Scientist: The target is Excise, with this sequence: MTANLQELAAQAGMTANSSPVEMARIATTIAETGLTPLSPHETLRALLRIQREAQTPILVTSKVAATILGIHPQTLRDWSRRGLYDLPAPTRVGSRLRWDATELRAWAERRKRRPVAS

The starting antibody Fv, numbered sequentially along each chain, is: VH: QVQLVQSGAEVKKPGASVKVSCRASGYTFKKLSLSWVRQAPGQGLEWMGWINPKNGYTDYSQKLQGRVTMTTDTSTNTVYMELRTLQSDDTAVYYCARFPHDPAPEDPEEARDVWGQGTTVTVSS VL: DVVMTQSPLSLPVTLGQPASISCRSSQSLYQPYVGYLLNWFQQGPGQSPRRLIYKGSDRDSGVPDRFSGSGSGTDFTLKISRVEAEDVGVYYCMQEGSTPLTFGGGTKVEIK

In silico complex, binder last:
């Protein structure tokens, strides 16, 4: 049973800018609750990973995003414009669209797990 | 329950404009795009265009480009379709509709297709 | 534009007998992650259309199991295993893979 460690950290005051000392205190606090199976050291390592992963999204071009999904770039843009399939929204940078590669891969994994009608 | 309720029938002369409303209820209005589809008497269905209420993006059939405008009012969850410079062959029943491709069980109220009741627009001299 | 060709245009059937309607697209309707972007609609006399099938073969909510969709690529079929009086109307296929969205010409099902 893993309570949502990110939620527990937020409740304990963790932010993207929490200092190393604050992170250690938060990790100890969470570990002492017994809500997760992690030691204080393991909890700290997990929180540092969460903080690092929250810092900078990996933004890619529409061409790269389409390659990640194995579809045509025009198809990806059409889906985005139409708001289809719960597709992650891109960010506009100048005149170009940029896509969060991590969000796209997560979306693709969720779609692969859905049953295909036979 | 999900509904699309359209404004009433209209009789227009050639050259006039018509603005048909479509009020959505029972789902998150900005989550799904809405299409307008028309059907002339005794004819098949013709897609006119769609609007994405979240970002306001529209796309219209090339046949109607320049004559049609679709807008939203998010305060009333309403989509409008205005067709200008009406001609007799614009006589039709006009439907608003949504066609969710992805009827996932986690949000079933946004899964089904929904059609308005239709609005008859008659263009006659 | 993707052209959708339905056949037959008129389909008189006997109550309780099967019916089959064909739809062919001018290009493949398959897309990864989302499936076949082909819908079937039913329109009874004087009524708004209603979707029966999406993704080529999935029944929409509340659609009786006597309706089934099949096919792949460019060739799709709607079947009614046993036609009932309420099934009278016009049936349309529609592709949603690209704009403009396009419908087939329709198939009128009537009881003979």
């Amino acid at each position: 049973m893993t309570a949502n460690l990110q939620e527990l950290a937020a409740q304990a005051g963790m932010t993207a800018n929490s200092s190393p000392v604050e992170m250690a205190r938060i990790a100890t606090t969470i570990a002492e609750t017994g809500l997760t199976p992690l030691s204080p050291h393991e909890t700290l390592r997990a929180l540092l990973r969460i903080q690092r992963e929250a810092q900078t999204p990996i933004l890619v071009t529409s061409k790269v995003a389409a390659t990640i999904l194995g579809i045509h770039p025009q198809t990806l843009r059409d889906w985005s414009r139409r708001g289809l399939y719960d597709l992650p929204a891109p960010t506009r940078v100048g005149s170009r669209l940029r896509w969060d590669a991590t969000e796209l891969r997560a979306w693709a994994e969720r779609r692969k797990r859905r049953p295909v009608a036979s | 329950q999900v509904q699309l309720v359209q404004s009433g029938a209209e009789v227009k002369k050639p050259g006039a404009s018509v603005k048909v409303s479509c009020r959505a209820s029972g789902y998150t209005f900005k989550k799904l795009s809405l299409s307008w589809v028309r059907q002339a008497p005794g004819q098949g269905l013709e897609w006119m265009g769609w609007i994405n209420p979240k970002n306001g993006y529209t796309d219209y059939s090339q046949k109607l480009q320049g004559r049609v405008t679709m807008t939203t009012d998010t305060s009333t969850n309403t989509v409008y379709m205005e067709l200008r410079t009406l001609q007799s062959d614009d006589t039709a029943v006009y439907y608003c509709a949504r066609f969710p491709h992805d009827p996932a069980p986690e949000d079933p109220e946004e899964a089904r297709d929904v059609w308005g009741q239709g609005t008859t627009v008659t263009v006659s001299s | 534009d993707v052209v959708m060709t339905q056949s037959p245009l008129s389909l008189p059937v006997t109550l309780g007998q099967p019916a089959s309607i064909s739809c062919r697209s001018s290009q493949s309707l398959y897309q990864p992650y989302v499936g076949y972007l082909l819908n079937w609609f039913q329109q009874g006399p004087g009524q708004s259309p209603r979707r029966l099938i999406y993704k080529g073969s999935d029944r929409d909510s509340g659609v009786p199991d006597r309706f089934s969709g099949s096919g792949s690529g460019t060739d799709f079929t709607l079947k009614i295993s046993r036609v009932e009086a309420e099934d009278v109307g016009v049936y349309y296929c529609m592709q949603e893979g690209s704009t403009p969205l396009t419908f087939g010409g329709g198939t009128k099902v009537e009881i003979k």

Colleague: Every structure and every effect on binding here comes from computational prediction, and none is measured.

Scientist: What happens with VH S33→Q in CDR-H1 and VH N52→D in CDR-H2?

Colleague: The variant ranks worse than the starting design, which remains our reference. VH Q33 keeps serine's hydrogen bond to the target's R82 backbone and adds packing. However, VH D52 loses the bond to the target's R81 backbone, plausibly because aspartate has no side-chain donor. VH Y57 also leaves target R81.

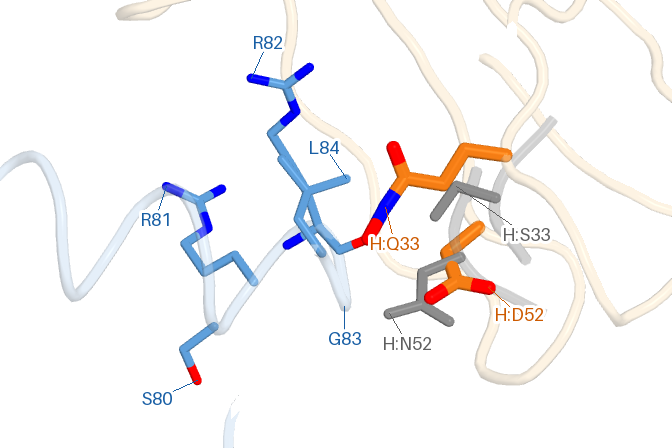
VH S33→Q and VH N52→D near target R81 and R82, with old side chains gray, new ones orange and target residues blue. Only one of the repeated predictions is pictured each time, with dashes for its possible hydrogen bonds; the text follows the consensus of the predictions, so the two can differ.

Scientist: And VH Y57→W in CDR-H2 with VL L37→F in CDR-L1?

Colleague: Predicted binding is reduced. Tryptophan rests against target R81 as tyrosine does, while phenylalanine turns a glancing contact with target Y85 into packing against both Y85 and W79. These contacts don't explain the decline.

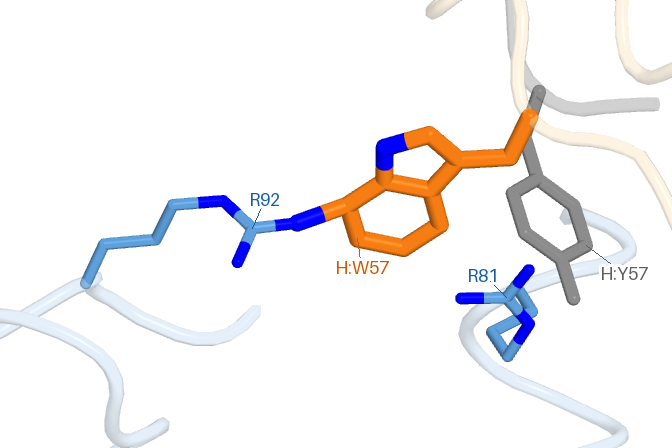
VH Y57→W beside target R81 and R92.

Scientist: What about VH N55→E in CDR-H2 and VH H101→F in CDR-H3?

Colleague: It ranks about the same, so the reference stays. VH E55 gives up a faint contact with target R81. VH F101 extends histidine's packing from target Y85 to R82 and L84 as well, yet the pair brings no net gain.

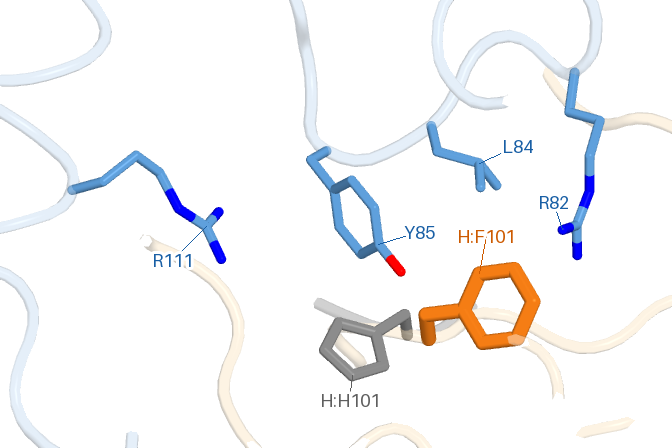
VH H101→F with target R82, L84, Y85 and R111.

Scientist: How does VH S33→V fare with VL D58→N in CDR-L2?

Colleague: The pair is predicted to stabilize the complex and becomes the reference. Valine trades the hydrogen bond to the target's R82 backbone for packing against that residue. VL N58 lies against target A117 and hydrogen-bonds to its backbone, where aspartate has no lasting contact. VL E96 also gains a salt bridge to target R82. Either mutation could be responsible.

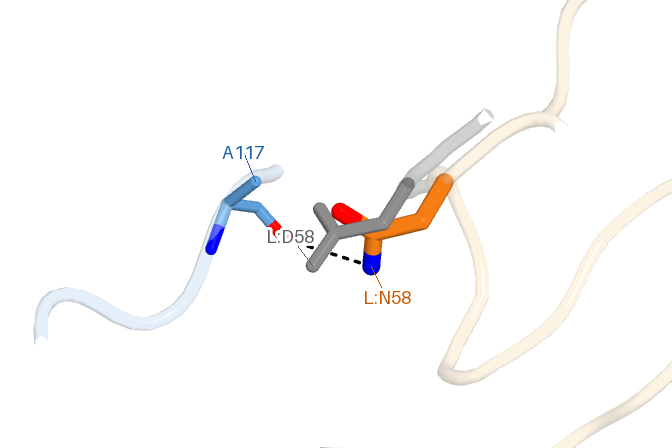
VL D58→N beside target A117.

Scientist: What do VL G97→A and VL T99→L do in CDR-L3?

Colleague: Predicted binding is improved, and both join the reference. Leucine replaces threonine's hydrogen bond to target D78 with packing, while VL position 97 stays off the target. Elsewhere, VH D59 gains a salt bridge to target R81 and VL E96 loses its bridge to target R82, so the benefit may be partly indirect.

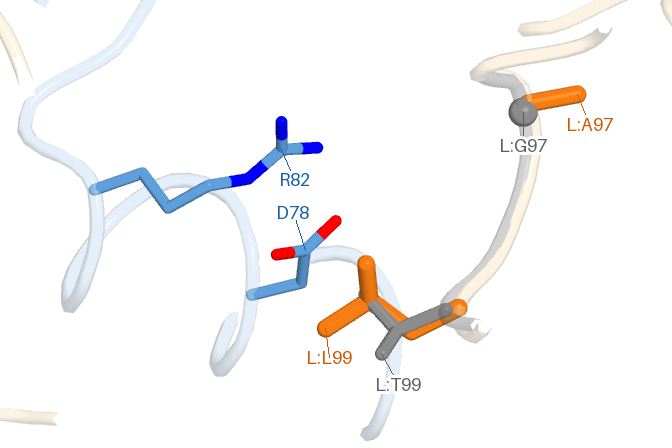
VL T99→L and VL G97→A with target D78 and R82.

Scientist: And VH D59→T in CDR-H2 with VH P105→I in CDR-H3?

Colleague: That ranks worse than the new reference. Threonine removes a negative charge near target D78, but also the salt bridge to target R81. Isoleucine only grazes target R114, where proline has no regular contact. Three other links disappear: VH Y57 to target R92, the VH T58 backbone to target R81, and VH D102 to target R114. Losing these arginine contacts probably outweighs any relief from repulsion.

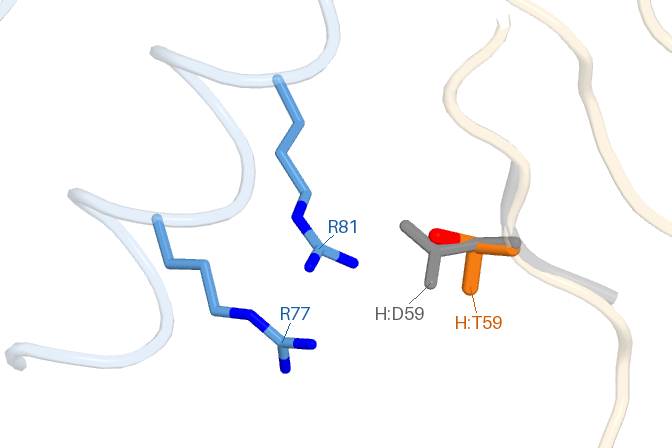
VH D59→T near target R77 and R81.

Scientist: What comes of VH V33→A with VH Y57→A?

Colleague: Predicted binding is essentially unchanged, and neither is kept. VH A33 hardly reaches target R82. VH A57 still meets target R81 but loses the hydrogen bond to target R92. Both larger side chains appear dispensable.

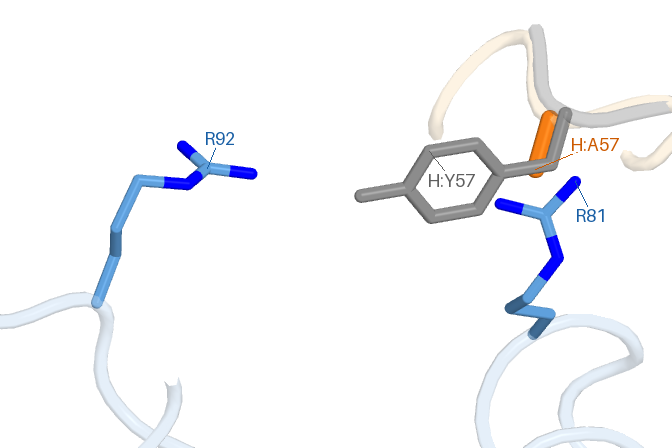
VH Y57→A with target R81 and R92.

Scientist: And VH Y57→F with VL L37→I?

Colleague: It ranks level with the reference, which stays. Phenylalanine keeps the packing on target R81 but lacks the hydroxyl that bonds to target R92. Isoleucine, like leucine, just brushes target Y85, and VL E96 regains its bridge to target R82. Again, that hydroxyl seems optional.

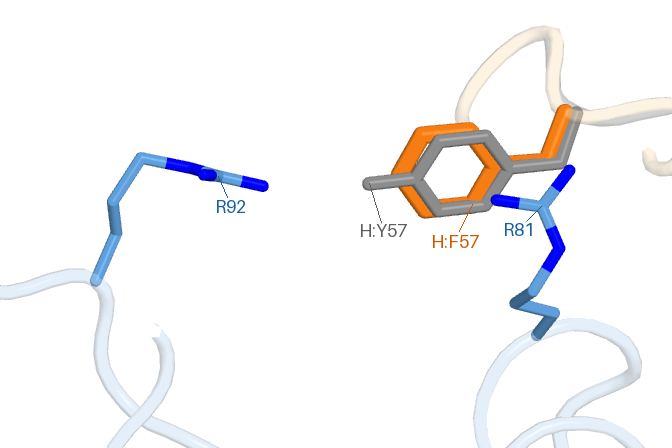
VH Y57→F beside target R81 and R92.

Scientist: What about VH N52→Y with VL Y33→D in CDR-L1?

Colleague: They are predicted to destabilize the complex greatly. The variant has no reliable pose, so only the old contacts can guide us. VH N52 bonds to the target's R81 backbone. VL Y33 nestles among target L69, W107, A108, R111 and K112, hydrogen-bonding to the L69 backbone and, through its own backbone, to R111. A small, charged aspartate is unlikely to replace that ring, though either mutation could do the damage.

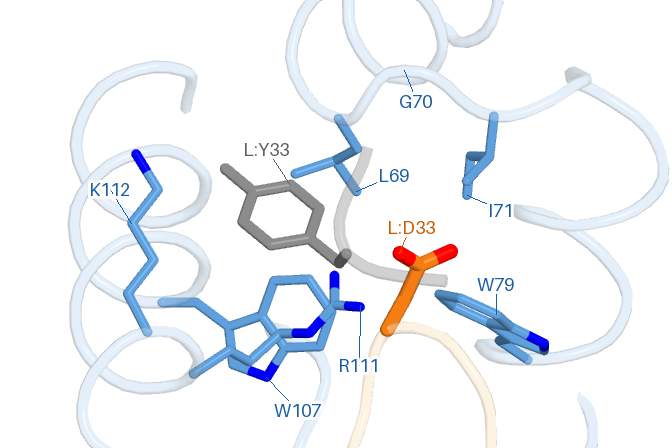
VL Y33→D with target L69, W107, R111 and K112.

Scientist: How about VH N52→E with VL V34→M in CDR-L1?

Colleague: This ranks far worse, and its placement on the target is uncertain. Glutamate cannot donate the hydrogen bond that asparagine offers the target's R81 backbone. Methionine may also fit poorly where the compact valine meets target W79 and Y85.

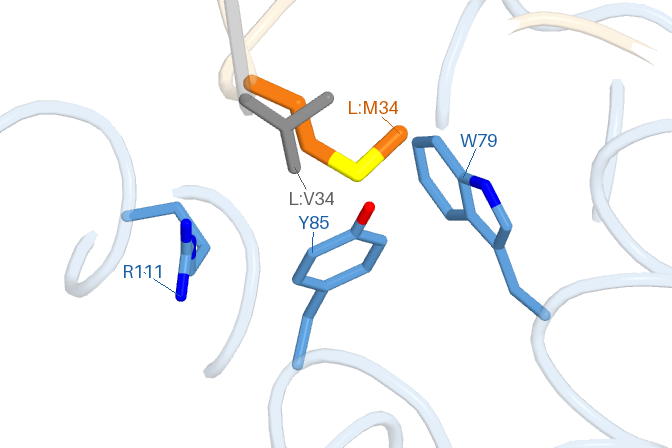
VL V34→M, overlaid on the reference's pose, with target W79, Y85 and R111.

Scientist: And VH N52→D with VH P105→V?

Colleague: Predicted binding is sharply reduced, with no trustworthy pose. VH P105 has no persistent target contact, so suspicion falls on losing the bond from VH N52 to target R81, although proline may shape its loop. Each variant replacing that asparagine ranks worse, but none changes it alone.

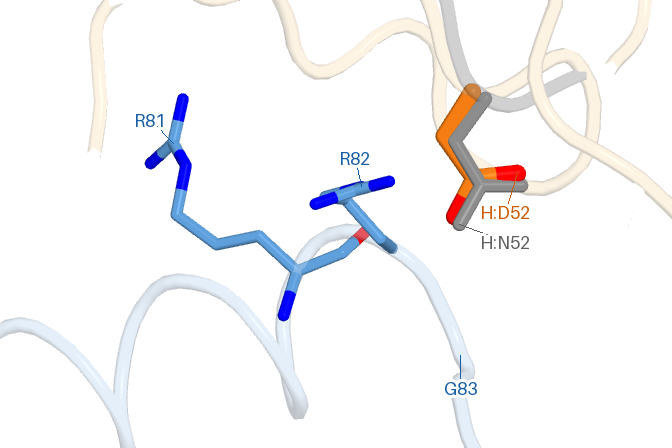
VH N52→D near target R81, R82 and G83.

Scientist: What happens with VH V33→E and VH R112→K in CDR-H3?

Colleague: The ranking is about the same, so neither carries forward. Glutamate keeps the packing against target R82 and adds a salt bridge, while VH position 112 remains off the target. VH N55 and the VH P103 backbone gain hydrogen bonds to target R81 and R114 respectively, and VL L99 reaches target R82, but VH Y57 loses its bond to target R92. Even with complementary charge, there is no net predicted benefit.

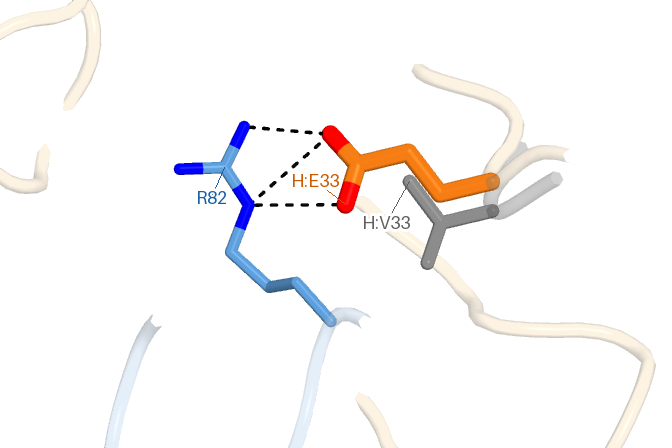
VH V33→E beside target R82.

Scientist: And VH W50→Y with VH D59→E, both in CDR-H2?

Colleague: Predicted binding holds steady, and the reference stands. Tryptophan covers target R81 and R82, whereas tyrosine covers only R82. Glutamate loses the salt bridge to target R81, and the VH T58 backbone bond to it goes too. The close approach to negatively charged target D78 also disappears, which might compensate, although similar relief doesn't rescue the threonine variant.

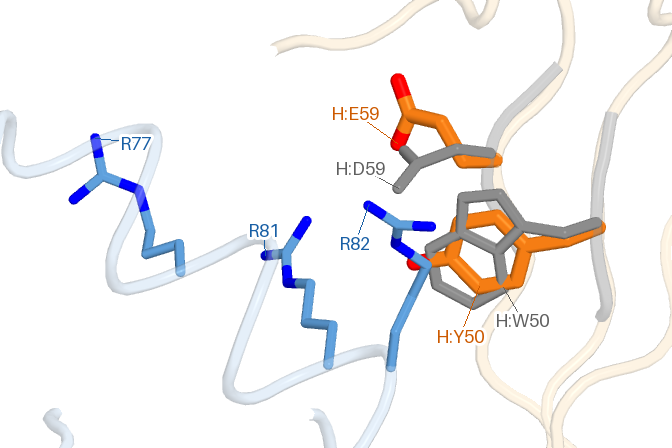
VH W50→Y and VH D59→E with target R77, R81 and R82.

Scientist: What about VH N55→D with VL P32→A in CDR-L1?

Colleague: The variant ranks far worse. Proline's packing against target I71 gives way to marginal contacts with target I71 and W79, and VH D55 loses its slight touch on target R81. VH T58 and VH D59 also lose their bonds to that arginine. VH Y57 switches from target R92 to R77, and VL E96 bridges to target R82. Proline's rigidity may help position CDR-L1, but the CDR-H2 losses could matter too.

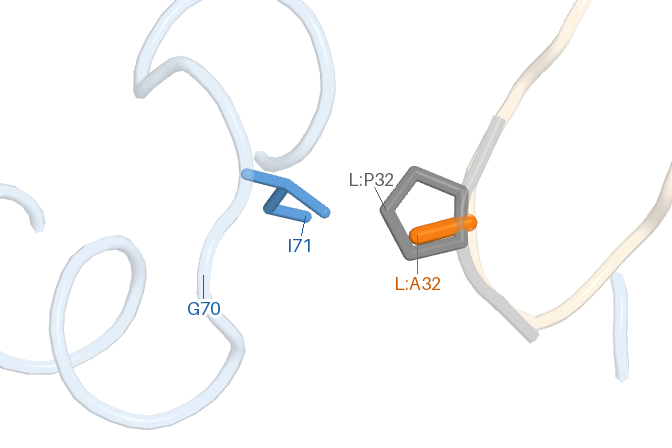
VL P32→A near target G70 and I71.

Scientist: And VL P32→V with VH P103→Y in CDR-H3?

Colleague: Together they are predicted to destabilize the complex. Valine only skims target G70, I71 and W79, and VH position 103 has no stable contact either way. VL Y33 gains packing on target W79, while VH H101 loses it on target Y85. Valine, like alanine, seems unable to reproduce proline's fit.

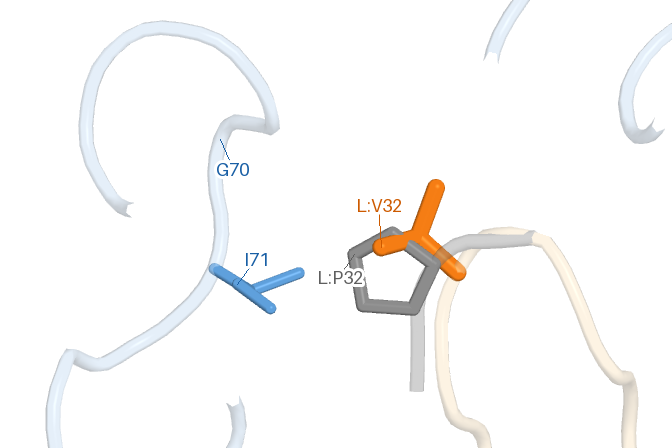
VL P32→V beside target G70 and I71.

Scientist: How does VH T58→R in CDR-H2 fare with the reversal VL N58→D?

Colleague: Predicted binding is about unchanged, so the reference remains. VH position 58 bonds to target R81 through its backbone, which arginine preserves, and VH N55 gains a bond to the target's R81 backbone. VL N58 is only at the edge of target A117 in this reference, so losing that contact may cost little.

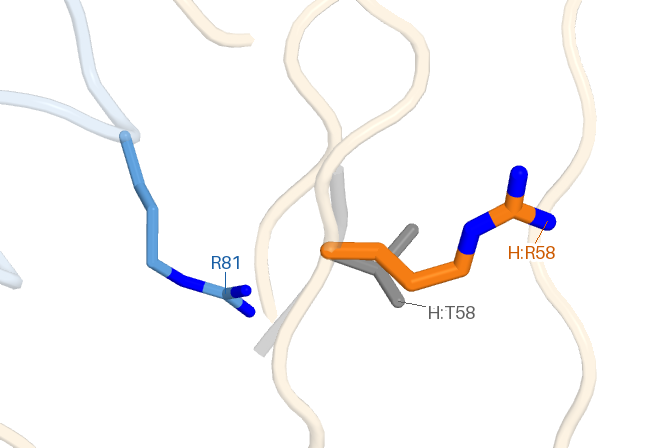
VH T58→R with target R81.

Scientist: What about VL Q31→Y in CDR-L1 and VL Y54→N in the framework?

Colleague: It ranks worse. VL Y31 keeps glutamine's packing on target W79 and adds target T75, while VL N54 loses a light touch on target A117. Hydrogen bonds from VL Y33 to the target's L69 backbone and from VH Y57 to target R92 disappear. The larger ring may disturb CDR-L1, though the framework mutation could contribute.

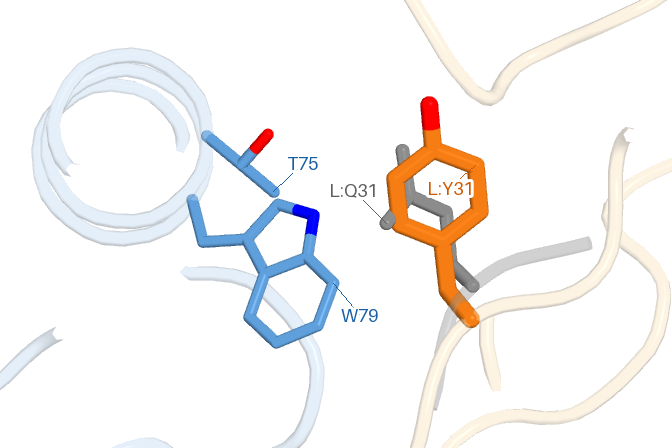
VL Q31→Y near target T75 and W79.

Scientist: Which design ranks best overall?

Colleague: The reference carrying VH S33→V, VL D58→N, VL G97→A and VL T99→L. It ranks better than the start, and its interface is predicted with moderate confidence. Its sequence is: VH: QVQLVQSGAEVKKPGASVKVSCRASGYTFKKLVLSWVRQAPGQGLEWMGWINPKNGYTDYSQKLQGRVTMTTDTSTNTVYMELRTLQSDDTAVYYCARFPHDPAPEDPEEARDVWGQGTTVTVSS VL: DVVMTQSPLSLPVTLGQPASISCRSSQSLYQPYVGYLLNWFQQGPGQSPRRLIYKGSNRDSGVPDRFSGSGSGTDFTLKISRVEAEDVGVYYCMQEASLPLTFGGGTKVEIK

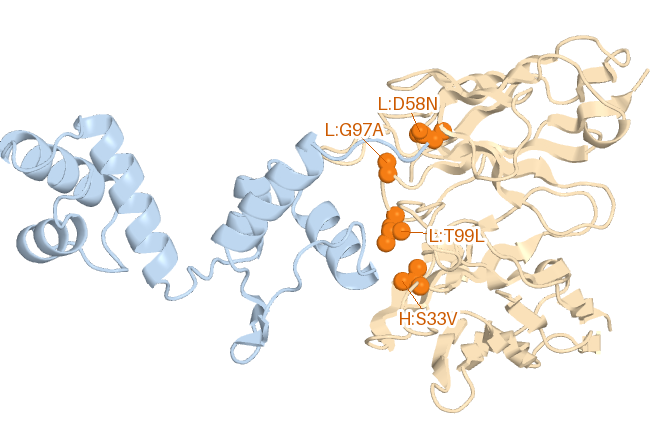
The whole final complex, with the target pale blue, the binder pale orange and side chains that differ from the start as orange spheres.

Scientist: So what does this target want from a binder?

Colleague: The predictions favor two contact regions, though paired mutations make each residue's role an inference. Around target R81 and R82, they favor a small hydrogen-bond donor, asparagine, at VH 52. Aromatics at VH 50 and acids at VH 59 preserve the ranking. VH 33 accepts valine, alanine or glutamate, and VH 57 accepts tyrosine, phenylalanine or alanine. Nearby, leucine at VL 99 against target D78 is favored together with alanine at VL 97.

On the surface formed by target L69, I71, W79, Y85 and W107, they favor the original CDR-L1: glutamine at VL 31, rigid proline at VL 32, tyrosine for packing and hydrogen bonding at VL 33, and compact valine at VL 34. VH D102 supplies negative charge for target R111 and R114.

The predictions argue against replacing VH N52, stripping the contacts to target R81, or reshaping CDR-L1, and they give no reward to the variants that enlarge side chains there to gain extra packing.